# Designing a two-helix interface against a bacterial thioredoxin-dependent peroxiredoxin

The patch of target that this binder covers is both greasy and acidic. Leucine, valine, methionine and phenylalanine side chains form its nonpolar part, and several glutamates sit among and around them. The target is a thioredoxin-dependent peroxiredoxin from bacteria, an enzyme family that breaks down peroxides. The binder is an 85-residue minibinder. All structures here are computed, and every effect reported below rests on an interface score from a structure prediction model, not on a laboratory measurement.

Target sequence: MSGGESPRPGAPAPDFRLPSTEGEVSLGEWAGRGKVVLAFYAEDGTPACASELEGFKAEYELIRELGAGVIGISRDGLASHRAFAERAGGFPFPLASDVDLKVGRAYGVDDPDSRRHRRAVFVIGEGGSVLHADTRFQPGSVPAMTAVFEALGLEF

Starting binder sequence: SLVALFESMDRAERRRAKKRMLIMRLEYRINGEVRASPVKEQSSPFYRRVLDLIRESGRDDTRFYRIFRAMIRIIRRDEEEEEAQ

A model of the two together, with the target as the first chain:
Amino acid sequence: MSGGESPRPGAPAPDFRLPSTEGEVSLGEWAGRGKVVLAFYAEDGTPACASELEGFKAEYELIRELGAGVIGISRDGLASHRAFAERAGGFPFPLASDVDLKVGRAYGVDDPDSRRHRRAVFVIGEGGSVLHADTRFQPGSVPAMTAVFEALGLEF
Amino acid sequence: SLVALFESMDRAERRRAKKRMLIMRLEYRINGEVRASPVKEQSSPFYRRVLDLIRESGRDDTRFYRIFRAMIRIIRRDEEEEEAQ
């Protein structure tokens, strides 16, 4: 059995339930209501990870208008997530804790050197299939964010 | 008005214009400027007005979102008409 590869567009997204700043989040429940952006990041409060989440915060109104949700995911615990959100002025979406990196491994975005998630973005369709996978997401990249919106169904 | 110019386009043009409008907004918010346009866009009244809208709005996205939402409704109307035919 091969391991460690990220699910490709068209494949089923690995399901999960994680604690978050907004209570428990379930991919199955969220994907039942619409598309879901999963934003994996290495660590609360680093400049690159803050830039990624601030980008989704800045675009959140349009994401919500497209019927989609956002879940941020890292290894950090809830206390760290809440402190990070407080320093950032709040996030309109949950920050989920994957403390044992189980979800990161299922999505192929665990980094064995850091033992944390790589910065990655997936878009999950209603019904649970992967619509988009960017396993080297670059914060501040216009093409990277445009591809997310295309996967969310912004009619281009 | 921007919406009137958008509505005067054919359906393929509307889809391209909506995509370009989003890209211009993202470029401005992320980089502080819109990347230089192809010569064809530079002469377009629509793209000039989008650029003015983005620059005039600054940090207040209310007008941008209102106009963008109107464009989404026009495109959805196009799709409904295509399905009915």

Two binder helices make the contact. In helix 2, Leu22, Leu26 and Ile30 meet target residues Phe149, Phe156, Val142, Met145 and Gly140, while Arg25 and Arg29 form salt bridges with target Glu59. In helix 5, Tyr65, Phe68 and Ile72 lie against target Leu62 and Leu154, and Arg69 pairs with target Glu65. Near the end of that helix, binder Glu79 sits close to target Glu155, which has the same charge.

Each variant below is compared with the best design so far, and its edits are kept only if it beats that design.

## Leu22Ile and Phe68Asn

Leu22, in helix 2, packs against target Phe149 and Phe156. Phe68, in helix 5, covers target Leu62 and Leu154. One edit reshapes a nonpolar side chain; the other replaces an aromatic ring with a polar amide.

This variant is inferior by the score, and neither edit is kept. The model finds no placement it trusts, so there are no new contacts to read. Asparagine is a poor replacement for a ring facing two leucines, which may be part of the reason, but the edits aren't separated.

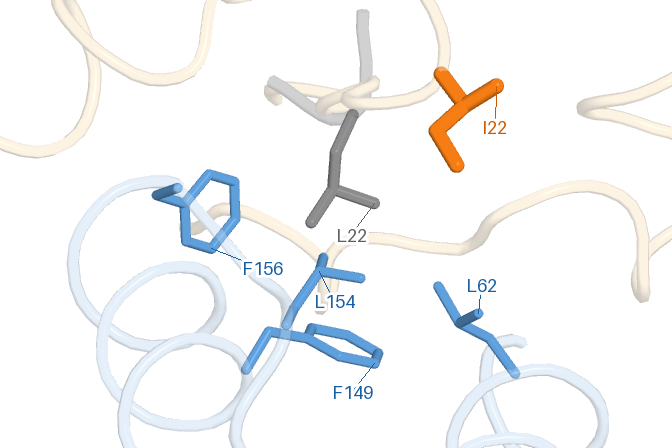
Leu22Ile, with the old side chain in gray, the new one in orange and target residues Leu62, Phe149, Leu154 and Phe156 in blue, the variant laid onto the earlier pose. The close-ups each come from a single predicted structure, whose polar contacts are dashed; the text counts only contacts that most of the models share.

## Glu27Gln and Arg29Lys

Both positions are in helix 2. Glu27 has only a marginal contact with target Val142. Arg29 packs on target Ala58 and forms a salt bridge with Glu59. Glutamine removes a charge, while lysine keeps one.

The pair is predicted to bind worse than the best design so far, which stays unchanged. Again the model gives no reliable placement. Since lysine is still positive, loss of charge at 29 can't be the explanation, and the contacts offer no other.

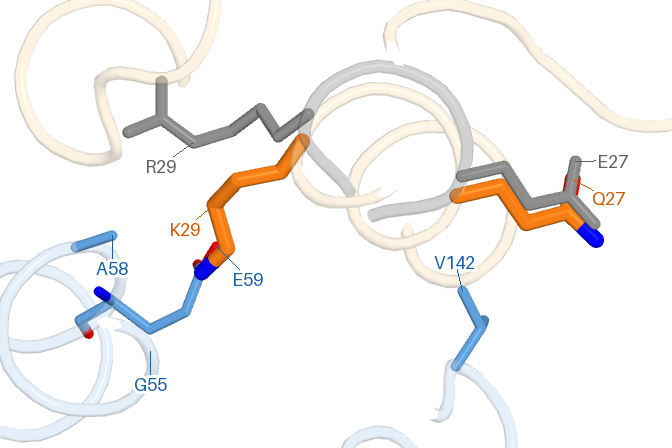
Arg29Lys and Glu27Gln, laid onto the earlier pose, with target residues Gly55, Ala58, Glu59 and Val142.

## Asp61Arg

Asp61 lies at the start of helix 5 and has no steady contact with the target. The edit swaps a negative side chain for a long positive one.

By the score, this variant is superior, and Arg61 joins the best design so far. The new side chain packs on target Ala58 and hydrogen-bonds to its backbone. Removing a negative charge near an acidic surface probably helps as well.

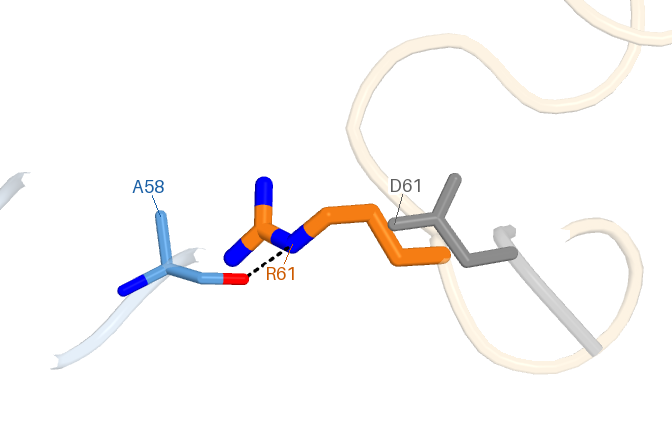
Asp61Arg beside target residue Ala58.

## Arg61Thr

This edit revisits the same position, replacing Arg61, with its packing and backbone hydrogen bond at target Ala58, by a short, neutral threonine.

The score barely separates the two, so Arg61 stays. Thr61 only grazes target Ala58 and Glu61, while binder Leu22 gains packing on target Leu62. As losing the arginine's contacts costs so little, much of the benefit at this position may come from no longer having aspartate there.

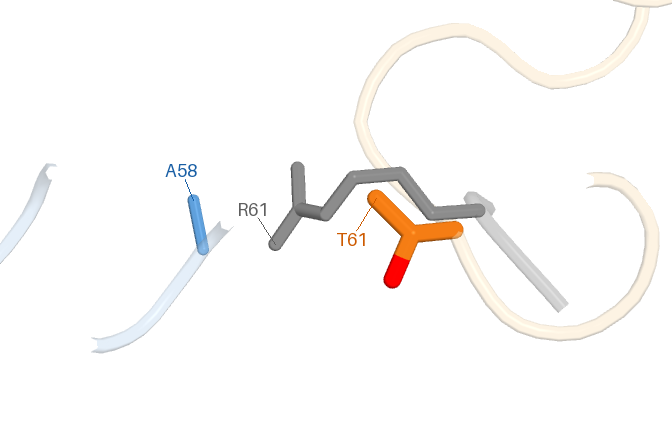
Arg61Thr beside target residue Ala58.

## Arg69Lys and Ile75Val

Both residues are in helix 5. Arg69 packs on target Glu65 and forms a salt bridge with it. Ile75 has no steady target contact. Each edit is conservative: one keeps the positive charge, the other trims a nonpolar side chain slightly.

This variant is predicted to bind better, and both edits are carried forward. Lys69 still packs on Glu65 but loses the salt bridge, which binder Arg73 now makes instead. Val75 remains without a steady contact. The charge pairing seems to be handed over rather than lost, though the pair doesn't show which edit matters.

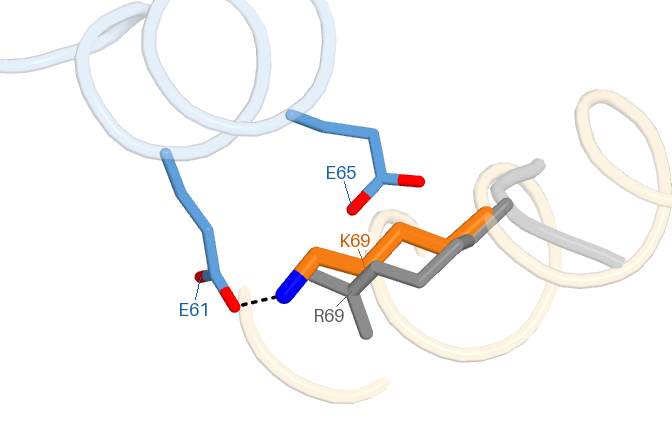
Arg69Lys near target residues Glu61 and Glu65.

## Ile30Tyr and Glu79Phe

Ile30, in helix 2, packs on target Gly140 and Val142. Glu79, late in helix 5, sits near the like-charged target Glu155. Both edits bring in an aromatic ring.

The result is about level with the best design so far, so neither edit is adopted. Tyr30 keeps both contacts and adds Ser141, and Phe79 packs on target Phe156. Against that, Leu26 loses its packing on Glu59 and Arg61 its packing on Ala58. These gains and losses may roughly cancel.

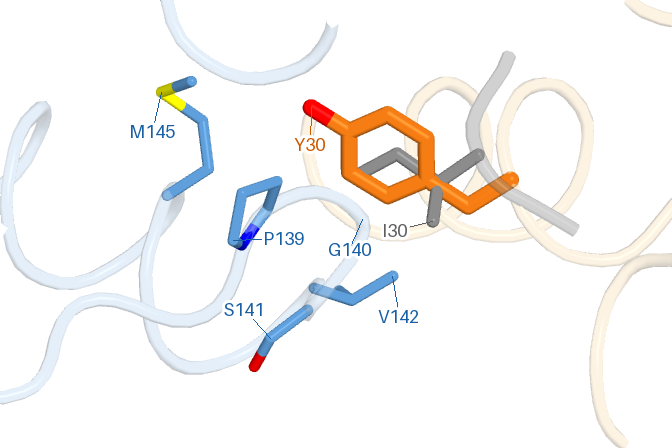
Ile30Tyr near target residues Pro139, Gly140, Ser141, Val142 and Met145.

## Tyr65Phe and Ile72Val

In helix 5, Tyr65 hydrogen-bonds to target Glu59 and packs on Leu62, while Ile72 packs on target Leu154. The first edit removes only a hydroxyl; the second shortens a nonpolar side chain.

The score puts this variant below the best design so far, and both edits are dropped. Phe65 packs on Glu61 and Leu62 but cannot replace the hydrogen bond, and Val72 has no steady contact. Arg76 also loses its salt bridge and backbone hydrogen bond at Glu65. The lost polar contacts are a likely cause, shared between the edits.

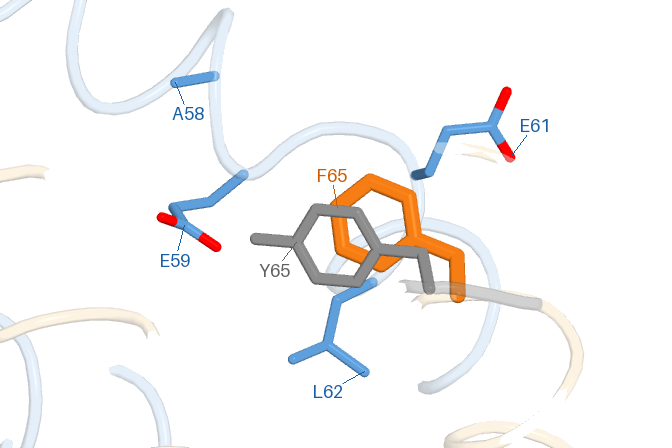
Tyr65Phe near target residues Ala58, Glu59, Glu61 and Leu62.

## Arg20Gly and Tyr65Thr

Arg20 is in helix 2 and has no steady target contact. Tyr65 has the hydrogen bond to Glu59 and the packing on Leu62 described above. Glycine removes a whole side chain from a helix, and threonine replaces a large ring with a small group.

This one is inferior by a wide margin, and the model offers no placement to trust. Glycine tends to loosen helices and threonine is too small to cover what tyrosine covers, so either edit could contribute.

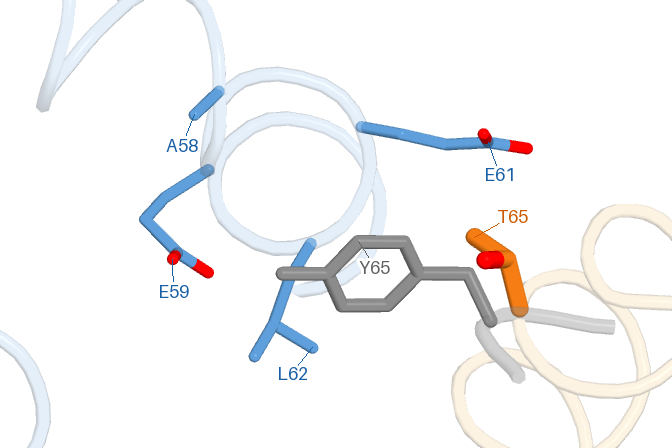
Tyr65Thr, laid onto the earlier pose, with target residues Ala58, Glu59, Glu61 and Leu62.

## Glu27His and Ile30Pro

Glu27 now packs on target Val142, and Ile30 packs on Gly140 and Val142. Both are in helix 2, where the second edit places a proline.

The variant is predicted to bind far worse. His27 keeps the Val142 contact, but Pro30 does little more than brush Ala58, and Arg29 loses its packing and its salt bridge with Glu59. New contacts from Leu22 to Leu62 and from Arg61 to Glu59 don't make up for this. Proline commonly disrupts helices, which is the likeliest reason.

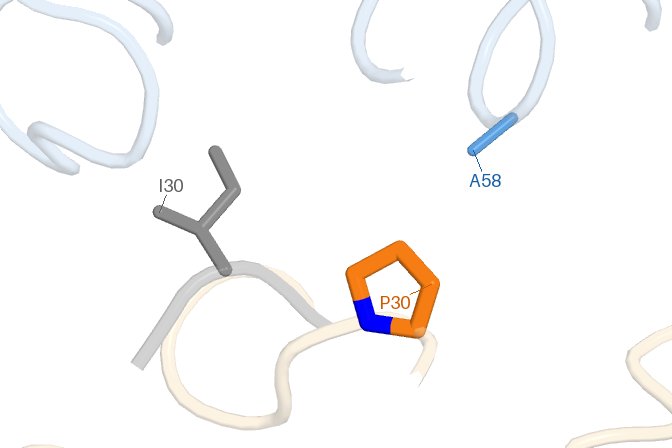
Ile30Pro beside target residue Ala58, with the old binder laid onto the new pose.

## Glu27Tyr and Ile72Met

Glu27 packs on target Val142, and Ile72 on target Leu154. The edits put a large aromatic residue in helix 2 and a longer, flexible nonpolar one in helix 5.

Scored against the best design so far, this variant is inferior. The binder settles in a different pose, with Tyr27 on Phe156 and Met72 hardly reaching Glu61. The added bulk may not fit the original arrangement, but the contacts can't say which edit moves the binder.

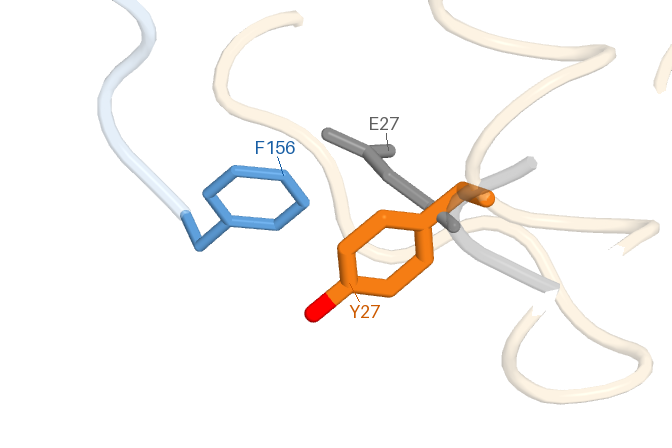
Glu27Tyr beside target residue Phe156, with the old binder laid onto the new pose.

## Leu26Phe and Glu27Asp

Leu26 sits mid-helix 2, packed on target Glu59, Val142 and Met145. Its neighbor Glu27 packs on Val142. Here leucine becomes a bulkier ring, and glutamate becomes the shorter aspartate.

This variant, too, is predicted to bind worse. The pose changes: Phe26 touches Glu59, Leu62, Met145, Phe149, Leu154 and Phe156, and Asp27 packs on Phe156. More contacts at one position don't bring a better score, perhaps because the larger ring can't sit where leucine did.

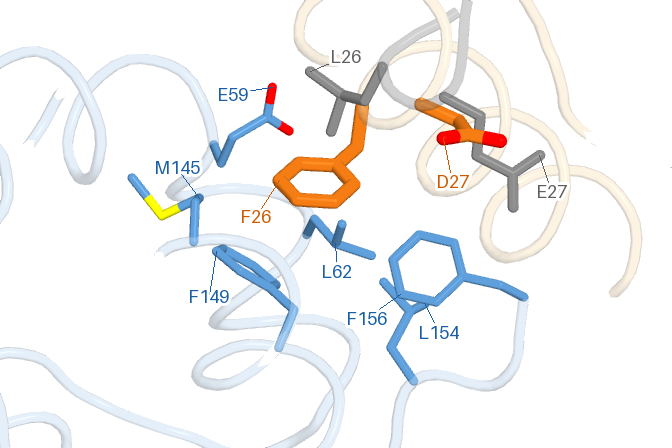
Leu26Phe and Glu27Asp near target residues Glu59, Leu62, Met145, Phe149, Leu154 and Phe156, with the old binder laid onto the new pose.

## Arg29Val and Phe68Met

Arg29 packs on target Ala58 and Glu59 and forms a salt bridge with Glu59. Phe68 packs on target Leu62 and Leu154. Both replacements are nonpolar, and neither is charged or aromatic.

The score drops a long way, and no trustworthy pose emerges. Valine cannot pair with Glu59, a plausible part of the loss, although the share due to Phe68Met is unknown.

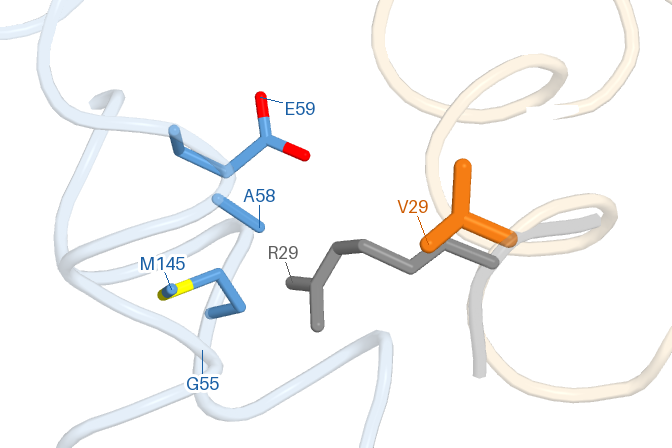
Arg29Val near target residues Gly55, Ala58, Glu59 and Met145.

## Lys18Phe and Leu26Trp

Lys18 packs on target Leu154 from helix 2, and Leu26 packs on Glu59, Val142 and Met145. Both edits introduce large aromatic side chains.

There is no real change by the score, so the best design so far stands. Phe18 keeps the Leu154 contact. Trp26 keeps all three of leucine's partners, adds Thr146 and Phe149, and hydrogen-bonds to Glu59. Meanwhile Leu22 loses its packing on Phe149 and Leu154, and Arg61 leaves Ala58. The tryptophan may simply be taking over surface that Leu22 covered.

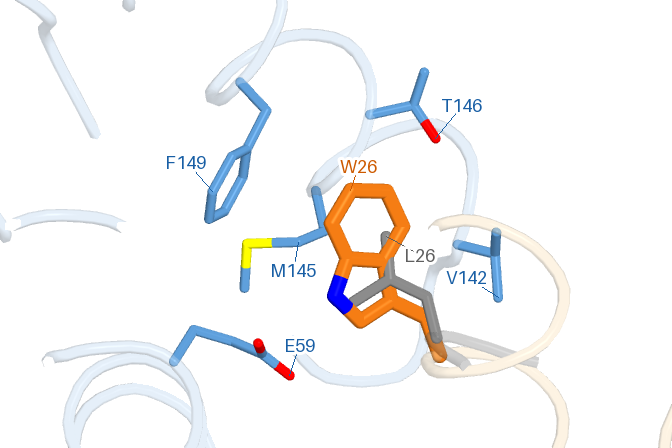
Leu26Trp near target residues Glu59, Val142, Met145, Thr146 and Phe149.

## Arg25Asn and Phe68Glu

Arg25 forms a salt bridge with target Glu59, and Phe68 packs on Leu62 and Leu154. The edits remove a positive charge and add a negative one.

This is a much worse variant by the score. The pose shifts, Asn25 has no steady contact and Glu68 scarcely meets Leu62. Lys18 and Leu22 also lose their hold on Leu154. Both edits make the binder more negative against an acidic surface, which probably counts against it.

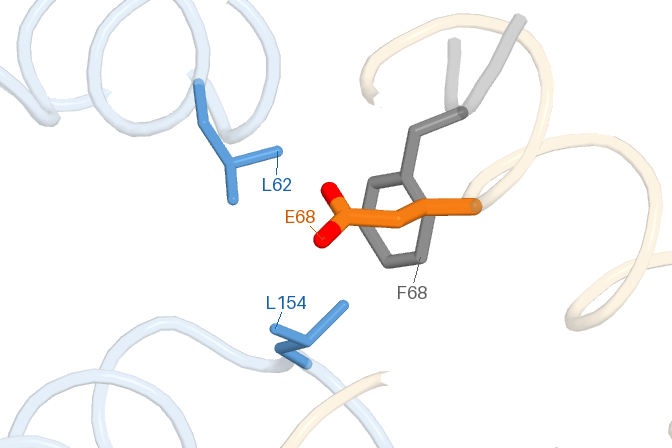
Phe68Glu near target residues Leu62 and Leu154.

## Leu26Phe

Leu26, on target Glu59, Val142 and Met145, is replaced by phenylalanine again, this time with Glu27 left alone.

The variant is predicted to bind far worse, and with one edit the effect belongs to Phe26. The binder takes a different pose, in which the ring packs on Glu59, Leu62, Phe149, Leu154 and Phe156 but no longer on Val142 or Met145. Size is the likely problem.

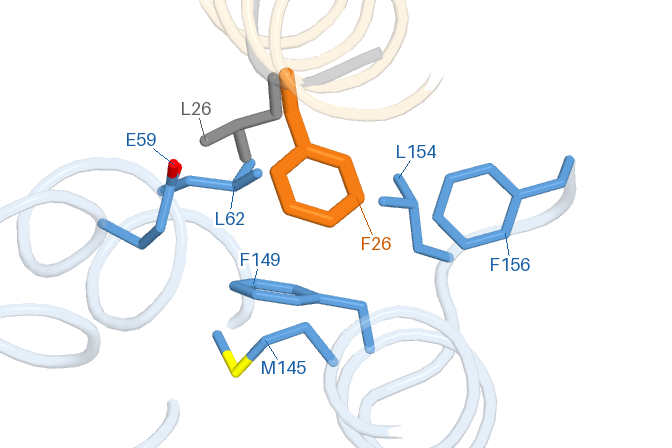
Leu26Phe near target residues Glu59, Leu62, Met145, Phe149, Leu154 and Phe156, with the old binder laid onto the new pose.

## Ile30Tyr

This edit also returns alone. Ile30 packs on target Gly140 and Val142, and Glu79 remains glutamate.

On its own, the edit is inferior by the score. Tyr30 packs on Gly140, Ser141 and Val142, yet Leu22 loses its packing on Leu154. That loss may offset the local gain.

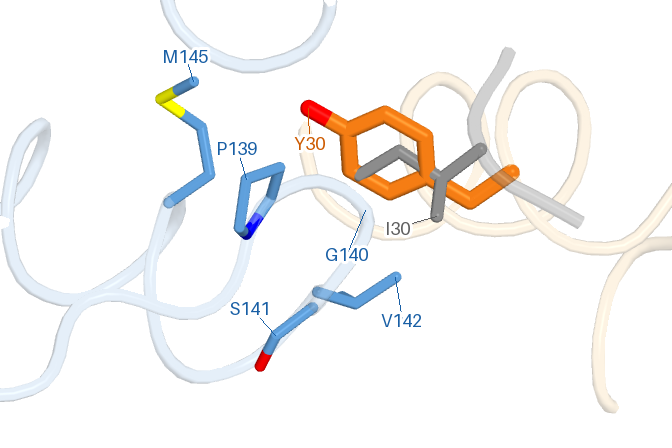
Ile30Tyr, as a single edit, near target residues Pro139, Gly140, Ser141, Val142 and Met145.

## Ile30Tyr and Glu79Arg

The same tyrosine replaces Ile30 on Gly140 and Val142, now paired with a charge reversal at Glu79, the residue close to target Glu155.

The variant is far superior by the score, and both edits enter the best design so far. Tyr30 makes the same three contacts as before, while Arg79 hydrogen-bonds to the backbone of target Glu65. The pose shifts: Lys19 gains a salt bridge with Glu150, Arg15 packs on Glu155 and Lys18 hydrogen-bonds to the backbone of Leu154, though Leu22, Leu26 and Arg29 each give up a contact. Since Tyr30 alone scores worse, the gain needs Arg79, probably because a positive charge suits this acidic edge. Arg79 without Tyr30 is untested.

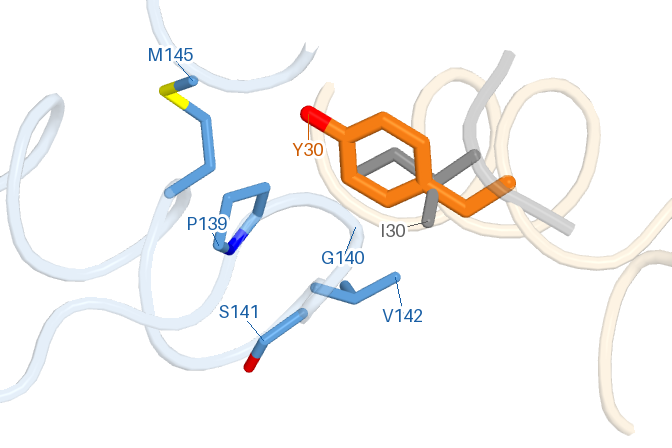
Ile30Tyr, in the variant with Glu79Arg, near target residues Pro139, Gly140, Ser141, Val142 and Met145.

## Arg25His and Val75Ile

Arg25 forms its salt bridge with target Glu59. Val75 now packs on target Leu62, Glu65 and Leu66. One edit swaps arginine for a weaker base; the other restores the original isoleucine.

The outcome is far worse, and the best design so far is retained. His25 keeps only a hydrogen bond to Glu59, and Ile75 loses steady contact. Histidine is mostly uncharged at neutral pH, so a weaker charge pairing may contribute, alongside the lost packing at 75.

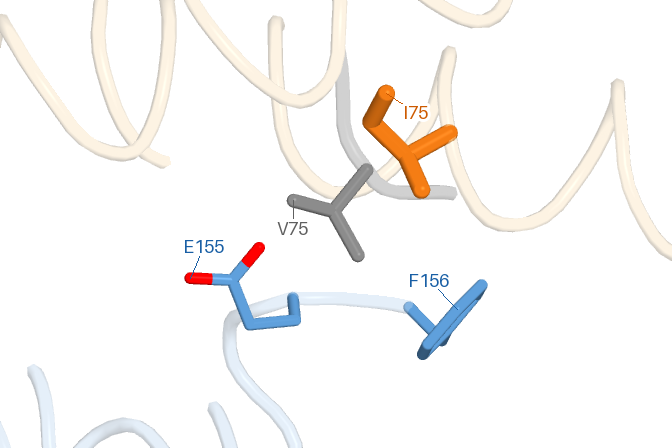
Val75Ile near target residues Glu155 and Phe156, with the old binder laid onto the new pose.

## The final design

The best design overall carries Ile30Tyr, Asp61Arg, Arg69Lys, Ile75Val and Glu79Arg, and is predicted to bind far better than the starting design.

Final binder sequence: SLVALFESMDRAERRRAKKRMLIMRLEYRYNGEVRASPVKEQSSPFYRRVLDLIRESGRDRTRFYRIFKAMIRIVRRDREEEEAQ

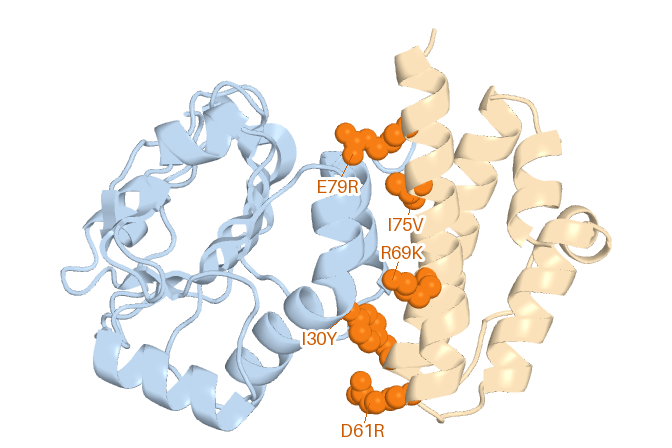
The whole final complex, with the target in pale blue, the binder in pale orange and the side chains that differ from the start as orange spheres.

## What this target wants from a binder

The predictions favor a nonpolar core ringed by positive charge. In the core, Leu22 and Leu26 of helix 2 cover target Val142, Met145, Thr146, Phe149 and Leu154, while Phe68, Ile72 and Val75 of helix 5 gather around Leu62. Leu26 gives the clearest lesson: phenylalanine alone is much worse there, whereas tryptophan, tested with Lys18Phe, is about neutral. A bigger side chain or a longer contact list is no guarantee. At 68, asparagine, methionine and glutamate all appear in losing pairs, which favors keeping the aromatic ring without proving it.

Around that core, the target's glutamates favor arginine and lysine. Arg25 and Arg29 face Glu59, Lys19 reaches Glu150 and Glu155, and Lys69 and Arg76 pair with Glu61 and Glu65. Every replacement tried at 25 or 29 loses, though always with a second edit. At 61, arginine beats aspartate but threonine nearly matches it, so avoiding the negative charge may matter most. At 79, arginine does well alongside Tyr30, while phenylalanine beside the same tyrosine only breaks even.

Tyr65 favors a side chain that can both pack and hydrogen-bond, since phenylalanine and threonine each appear in losing variants. Position 30 depends on its partners: tyrosine pays off only with Arg79, and proline is best avoided within the helix. Above all, the predictions advise against adding negative charge to the binder's contact face and against bulk that forces the helices to move.